# Remodeling a nanobody interface against an archaeal TRASH domain protein

The starting design was a 119-residue nanobody (VHH) directed at a TRASH transcription regulator C-terminal archaeal domain-containing protein from the DPANN group. All complexes described here were modeled, and every binding outcome is a prediction drawn from them, with nothing measured.

Target sequence: MQVESKYVCMINNNLYDSVQIPVEVNGLTYYGCCMGCKAKLENDPSSRVSIDPISGNQVDKAIAIIGADSKKNVYYFESVENLNSYNGN

Starting nanobody: QVKLEESGGGLVQAGRSLRLSCAASEHLSNVLLWGWFRQAPGKERESVAVILLGNGRISYADSVKGRFTISRDNAKKTLYLQMNSLKPEDTAVYYCAALYEGNNVFVSWGQGTQVTVSS

Computed backbone of the complex, before any changes:
């Protein structure tokens, strides 16, 4: 299920019911659930990227297509097509 | 989080081979993807070779197909990249990465190992 980035903690990779803390880094917006998450997103470039499980390509969390499963885990995709392919499996 | 440590990098002449290893600190029982990425100077980090562990599919970047082979040894918790027929354009820092489910879904990145291919 596709979800909006503002409801995601990008450190825990979980979907929440409330809007998370926006974090600006180099003109891009990330989201975190706490001050520690904000600090990590600001200071650790590796925390700002993930890997699309369909293509295997690195994707920036700020521009990714984001999906969530029934357990509220989030996954990052470079395209809607990849998100749809992942859900079909 | 799982820690990943790369090894096997170095300076080699074009046309020669190297084998990279990536040791995981613990067994990756719920891994979705385990693979190799590289970052050349002034470029963005790119996928080189990945194993999609849900279905066992292997994906290679077009630039390395036929030259590089990814493999793993579950008993040793180690991922390998055999790099044959190396070219100067393969010069980069090579990173190991895993996308896996623990309590949550995580990506772990290694610190990287330098590969330099001289002409």
């Amino acid at each position: 299920m596709q979800v909006e980035s503002k409801y995601v903690c990008m450190i825990n990779n979980n979907l929440y019911d409330s809007v998370q803390i926006p974090v600006e880094v180099n003109g891009l917006t990330y989201y975190g659930c706490c001050m520690g998450c904000k600090a990590k997103l600001e200071n650790d470039p590796s925390s700002r990227v993930s890997i699309d499980p369909i293509s295997g390509n690195q994707v920036d969390k700020a521009i990714a297509i984001i999906g969530a499963d029934s357990k509220k885990n989030v996954y990052y995709f470079e395209s809607v097509e990849n998100l749809n392919s992942y859900n079909g499996n | 989080q799982v820690k990943l440590e790369e090894s096997g990098g170095g300076l080699v002449q074009a046309g020669r081979s190297l084998r990279l290893s990536c040791a995981a600190s613990e067994h990756l029982s719920n891994v979705l993807l385990w693979g190799w990425f590289r970052q050349a100077p002034g470029k963005e980090r790119e996928s080189v070779a990945v194993i999609l562990l849900g279905n066992g599919r292997i994906s290679y970047a077009d630039s390395v197909k036929g030259r590089f082979t990814i493999s793993r040894d579950n008993a040793k918790k180690t991922l390998y990249l055999q790099m044959n027929s190396l070219k100067p354009e393969d010069t980069a820092v090579y990173y190991c990465a895993a996308l896996y489910e623990g309590n949550n879904v995580f990506v772990s990145w290694g610190q990287g190992t330098q590969v330099t291919v001289s002409s």

Numbering runs sequentially along each chain, with no antibody scheme applied.

The nanobody used both loops and framework to cover the target. Its Leu33, Phe37, Val107 and Trp109 gathered around target Ile51, its Leu99 lay against target Pro53, and its Arg45 hydrogen-bonded to target Gln58. On another part of the surface, its Leu32, Glu101 and Val105 met target Tyr75.

Each mutant was built on, and compared with, the template, meaning the best design up to that point.

## CDR3 and the surface around target Tyr75

The first mutant combined Val50Thr in CDR2 with Val105Leu in CDR3, and its predicted binding was far weaker. Val50 had rested on target Gly56, while Val105 had packed against target Asn73 and Tyr75 and made a backbone hydrogen bond to Asn13. The mutant had no reliable pose, so neither the added hydroxyl nor the longer side chain could be singled out.

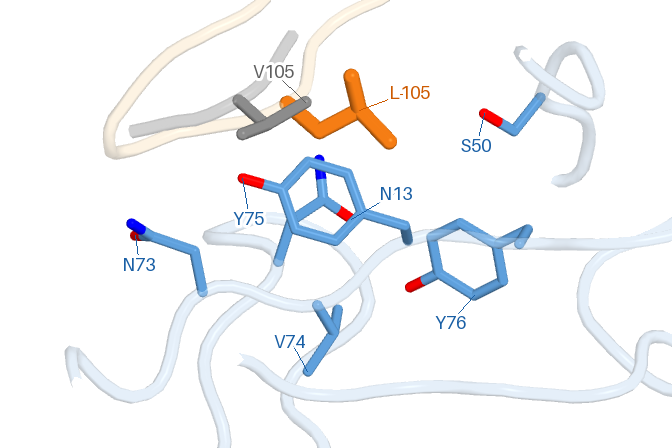
Val105Leu near target Asn13, Asn73 and Tyr75, with the old side chain in gray, the new one in orange and target residues in blue. Only one of the repeated predictions is pictured each time, with dashes for its possible hydrogen bonds; the text follows the consensus of the predictions, so the two can differ.

With Leu33Val in CDR1 and Glu101Lys in CDR3, predicted affinity decreased sharply. Leu33 had covered target Ile51 and Gly56. Glu101 had hydrogen-bonded to target Tyr75 but sat near the like charge of Asp69. Reversing that charge was chemically plausible, yet the model found no convincing placement, leaving the result unexplained.

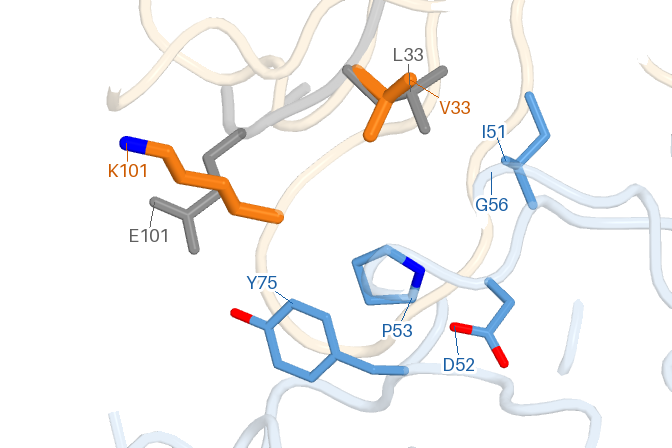
Leu33Val and Glu101Lys overlaid on the template's pose, near target Ile51, Gly56 and Tyr75.

Glu101Lys, Asn104Phe and Phe106Gln, all in CDR3, together increased predicted affinity, and this mutant became the template. Lys101 only grazed target Asp69 and Tyr75, but the like-charge pairing was gone. Phe104 kept the packing on target Asn12 while giving up a hydrogen bond to Asn14, and position 106 stayed peripheral. Relief of repulsion may have helped, though no mutation was tested alone.

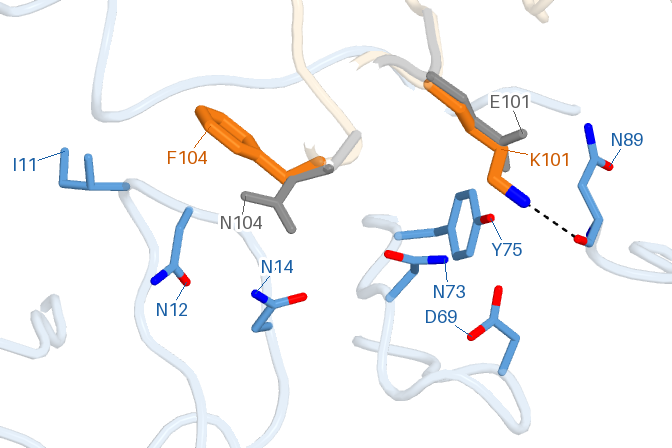
Asn104Phe and Glu101Lys with target Asn12, Asn14, Asp69 and Tyr75.

## CDR2 and the neighboring loops

Leu52Arg in CDR2 left predicted binding about the same and was not kept. Leu52 had only brushed target Pro53 and Ile54, whereas arginine hydrogen-bonded to the Pro53 backbone. Such a bond may gain little when it merely replaces bonds to water.

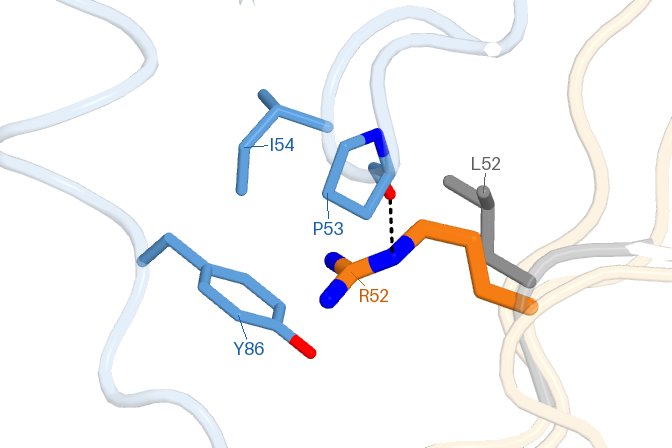
Leu52Arg beside target Pro53, Ile54 and Tyr86.

A mutant carrying Leu32Ile in CDR1, plus Val50Ile and Ser59Leu in CDR2, was much less likely to bind, by the model. Leu32 had packed on target Tyr75, while the other two had lightly touched target Gly56 and Ser55. Branching closer to the backbone might have disturbed the tyrosine contact, but without a dependable pose this remained a guess.

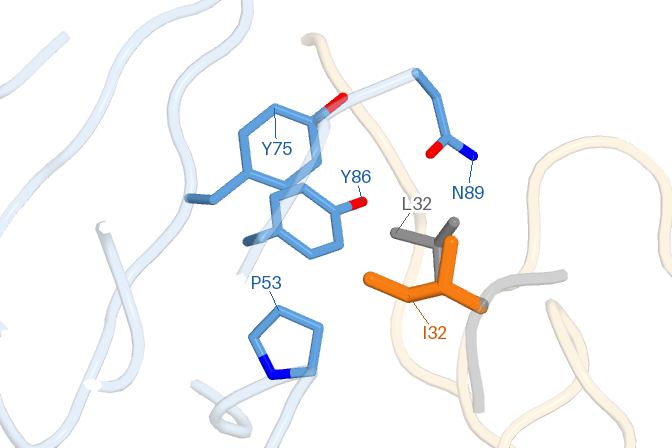
Leu32Ile overlaid on the template's pose, near target Pro53, Tyr75 and Tyr86.

Leu33Arg, Ser59Gln and Val105Met made predicted binding far weaker, and no trustworthy pose emerged. Arginine put a charge where Leu33 had covered hydrophobic target Ile51, and methionine lengthened the side chain facing target Asn73 and Tyr75. Either could have been costly, while Ser59 had little contact to lose.

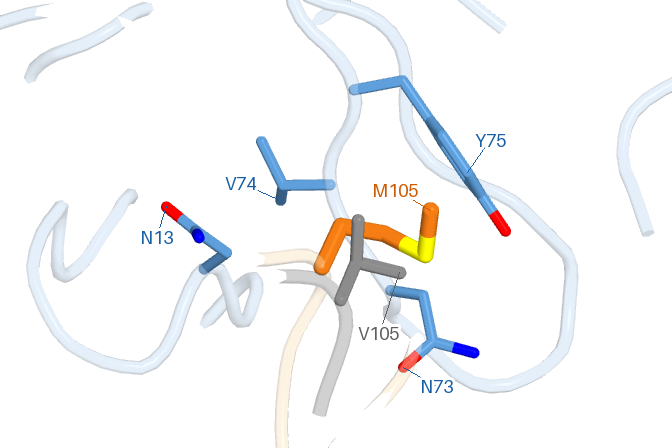
Val105Met overlaid on the template's pose, near target Asn13, Asn73 and Tyr75.

## Packing near target Asn12, Ile51 and Pro53

Predicted affinity fell steeply with Phe104Asn, Val105Leu and Val107Asn in CDR3. These positions had packed on target Asn12, on Asn73 and Tyr75, and on Ser50 and Ile51, respectively. The new pose was uncertain, but a polar amide at 107 probably suited the Ile51 patch poorly.

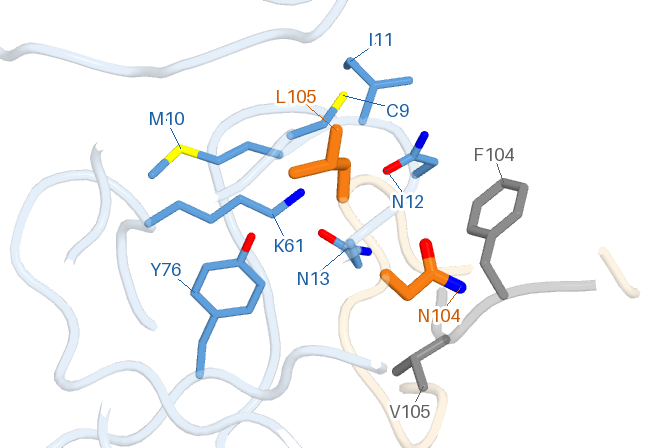
Val105Leu and Phe104Asn overlaid on the template's pose, near target Ile11, Asn12 and Asn13.

Leu33Met, Phe104Ser and Val105Ile gave a mutant that the model rated far less likely to bind and could not place with confidence. It altered the packing on target Ile51, removed the ring against Asn12 and enlarged the residue facing Tyr75. Every mutant so far with a larger residue at 105 had fared badly, suggesting limited room, although other mutations always accompanied it.

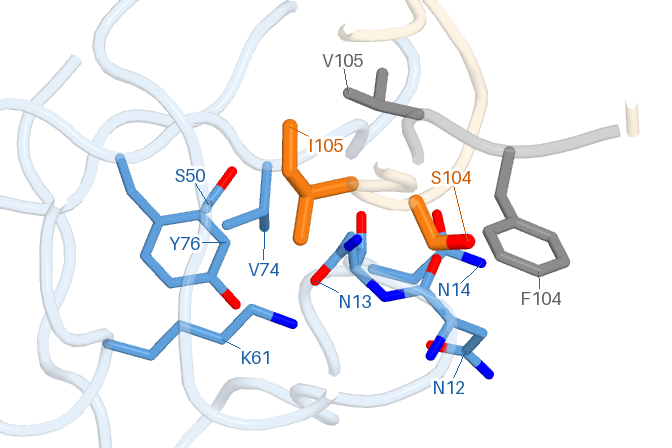
Val105Ile and Phe104Ser overlaid on the template's pose, near target Asn12, Asn13 and Val74.

Leu99Phe alone, in CDR3, greatly decreased predicted affinity. Leu99 had packed on target Pro53, and the mutant lacked a credible pose. Both side chains are hydrophobic, so the likely problem was shape, with a broad, rigid ring failing to fit where leucine had.

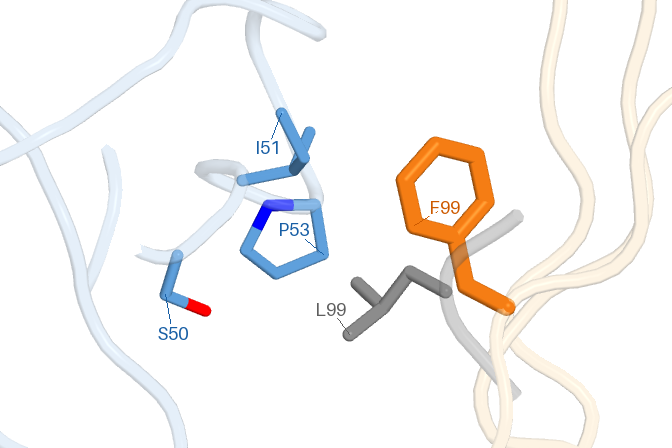
Leu99Phe beside target Ser50, Ile51 and Pro53.

## The target's Pro53 loop and Tyr86

Gly54Ile in CDR2 strengthened predicted binding and was carried into the template. Glycine had made no lasting contact, whereas isoleucine packed on target Pro53 and on Tyr86 in a helix. Binder Leu52 also settled against target Ile54 and Ser55. This single mutation apparently covered unused nonpolar surface and helped seat its neighbor.

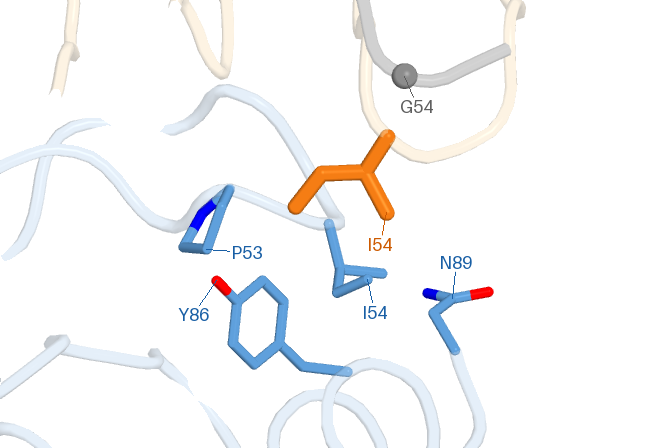
Gly54Ile with target Pro53, Ile54 and Tyr86.

For Val50Ile, Leu52Met and Ser59Gly, predicted binding was weaker. Ile50 still packed on target Gly56, but Met52 only skimmed the loop where Leu52 had pressed on target Ile54 and Ser55. Gly59 lost a faint contact with Ser55. Looser packing at 52 was a plausible cause.

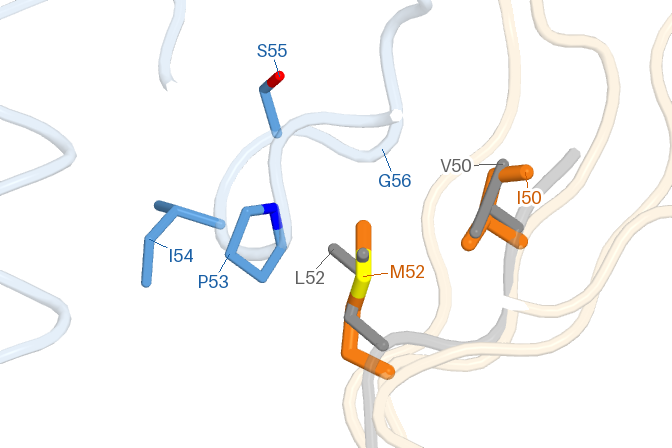
Leu52Met and Val50Ile along target Pro53, Ile54, Ser55 and Gly56.

Leu52Arg and Ile58Pro in CDR2, with Asn103Gly in CDR3, decreased predicted affinity. Arg52 traded leucine's packing for a hydrogen bond to the backbone of target Ile54, and binder Ile54 lost target Pro53. Binder Ser47 switched its hydrogen bond from target Asn57 to the Gly56 backbone. Positions 58 and 103 had no steady target contact before or after.

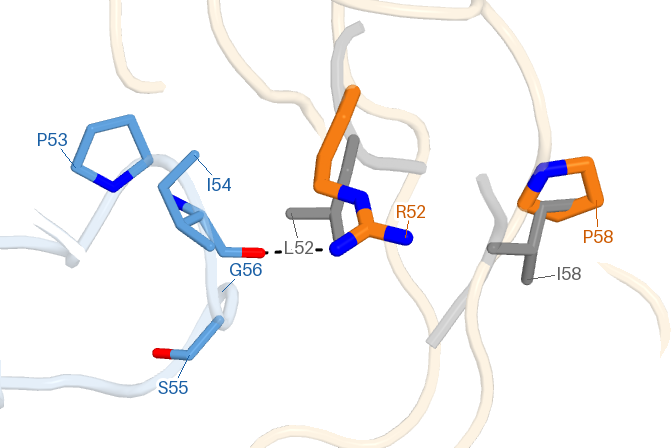
Leu52Arg and Ile58Pro near target Pro53, Ile54 and Ser55.

The pairing of Ile54Lys with Gln106Val was far less likely to bind, by the model. Lys54 left target Pro53 and Tyr86 for Asn89, while position 106 still only grazed target Asn13. Binder Leu52 lost target Ser55, and Lys101 exchanged packing on target Tyr75 for a salt bridge to Asp69. That bridge and new hydrogen bonds to the target backbone apparently could not offset the lost packing.

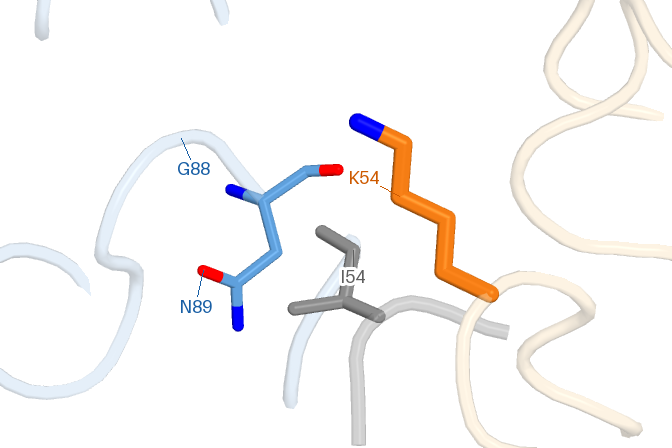
Ile54Lys near target Gly88 and Asn89, with the template overlaid on the mutant's pose.

Leu52Arg with Asn103Gly, this time leaving Ile58 intact, weakened predicted binding. Arg52 again bonded to the backbone of target Ile54. Binder Ile54 lost both target Pro53 and Tyr86, and Val50 lost target Gly56. Since position 103 made no steady contact, arginine was the likelier cause. It had been neutral earlier, perhaps because there was then little CDR2 packing to disrupt.

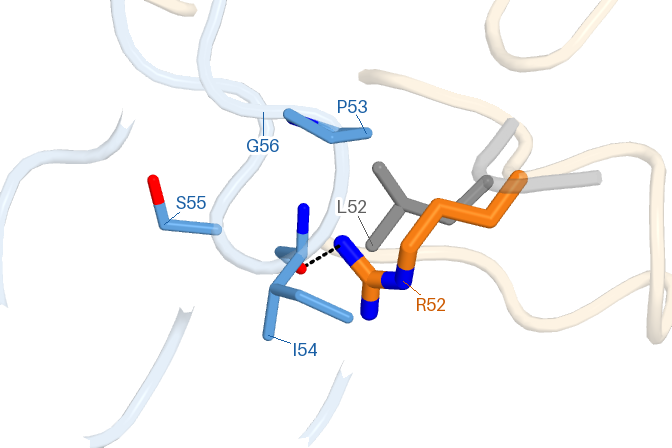
Leu52Arg beside target Pro53, Ile54, Ser55 and Gly56.

Predicted affinity dropped greatly with Ile54Ser and Val105Leu. Ser54 had no stable hold on the target, and the packing of binder Val50 and Leu52 went too. Leu105 kept the backbone bond to target Asn13 and still met Tyr75, but packed on Asn13 in place of Asn73. Both sites changed, so their costs could not be separated.

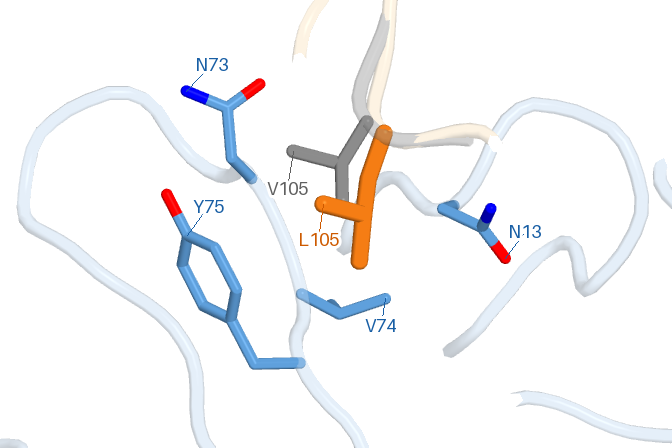
Val105Leu with target Asn13, Asn73, Val74 and Tyr75.

## CDR1 over target Ile51

Leu33Val with Asn103Gly gave stronger predicted binding, and both mutations were kept. Val33 retained leucine's contacts with target Ile51 and Pro53 and added Gly56, which binder Val50 gave up. Binder Leu32 gained target Pro53, Leu99 gained Ile51, and Trp109 gained Val49. The smaller valine may have let the surfaces close, while Gly103, still without steady contact, may have eased the loop's shape. Leu33Val had fared badly alongside Glu101Lys in the starting design, so its effect seemed to depend on its surroundings.

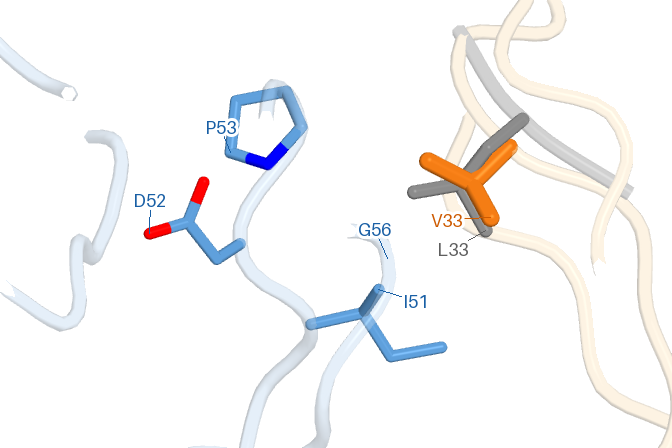
Leu33Val with target Ile51, Asp52, Pro53 and Gly56.

## What this target wants from a binder

The best design carried Leu33Val, Gly54Ile, Glu101Lys, Asn103Gly, Asn104Phe and Phe106Gln. Its predicted binding was far stronger than the starting design's, and its interface was modeled with confidence.

Final nanobody: QVKLEESGGGLVQAGRSLRLSCAASEHLSNVLVWGWFRQAPGKERESVAVILLINGRISYADSVKGRFTISRDNAKKTLYLQMNSLKPEDTAVYYCAALYKGGFVQVSWGQGTQVTVSS

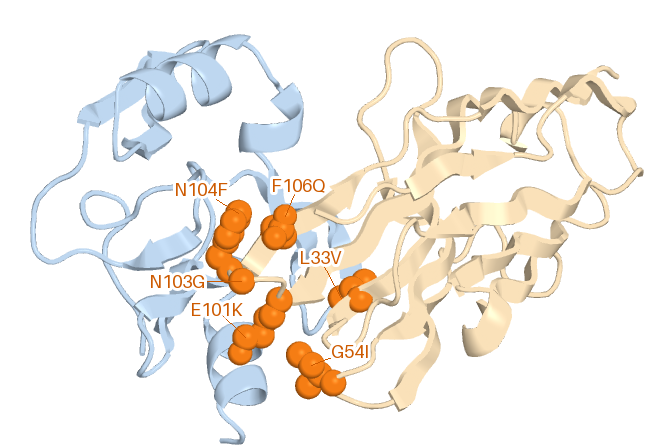
The final complex, with the target in pale blue, the nanobody in pale orange and side chains that differ from the start as orange spheres.

The predictions favored a closely fitted hydrophobic center, with binder Val33, Phe37, Leu99, Val107 and Trp109 around target Ile51. They also favored branched aliphatic side chains in CDR2: Leu52 on target Ile54 and Ser55, and Ile54 against target Ile54 and Tyr86.

Around target Tyr75, the preferred arrangement was binder Leu32, a compact Val105 with its backbone bonded to target Asn13, and a hydrogen-bonding Lys101 in place of an acid near target Asp69. Binder Phe104 covered target Asn12, while framework Arg45 and Ser47 bonded to target Gln58 and Asn57.

The predictions argued most directly against phenylalanine at binder position 99. Combined mutations also cautioned against larger residues at 105, polar or charged residues at 54 or over target Ile51, and replacing Leu52 once it was well packed. On this surface, the models generally favored snug nonpolar contact over an extra hydrogen bond or salt bridge gained at its expense.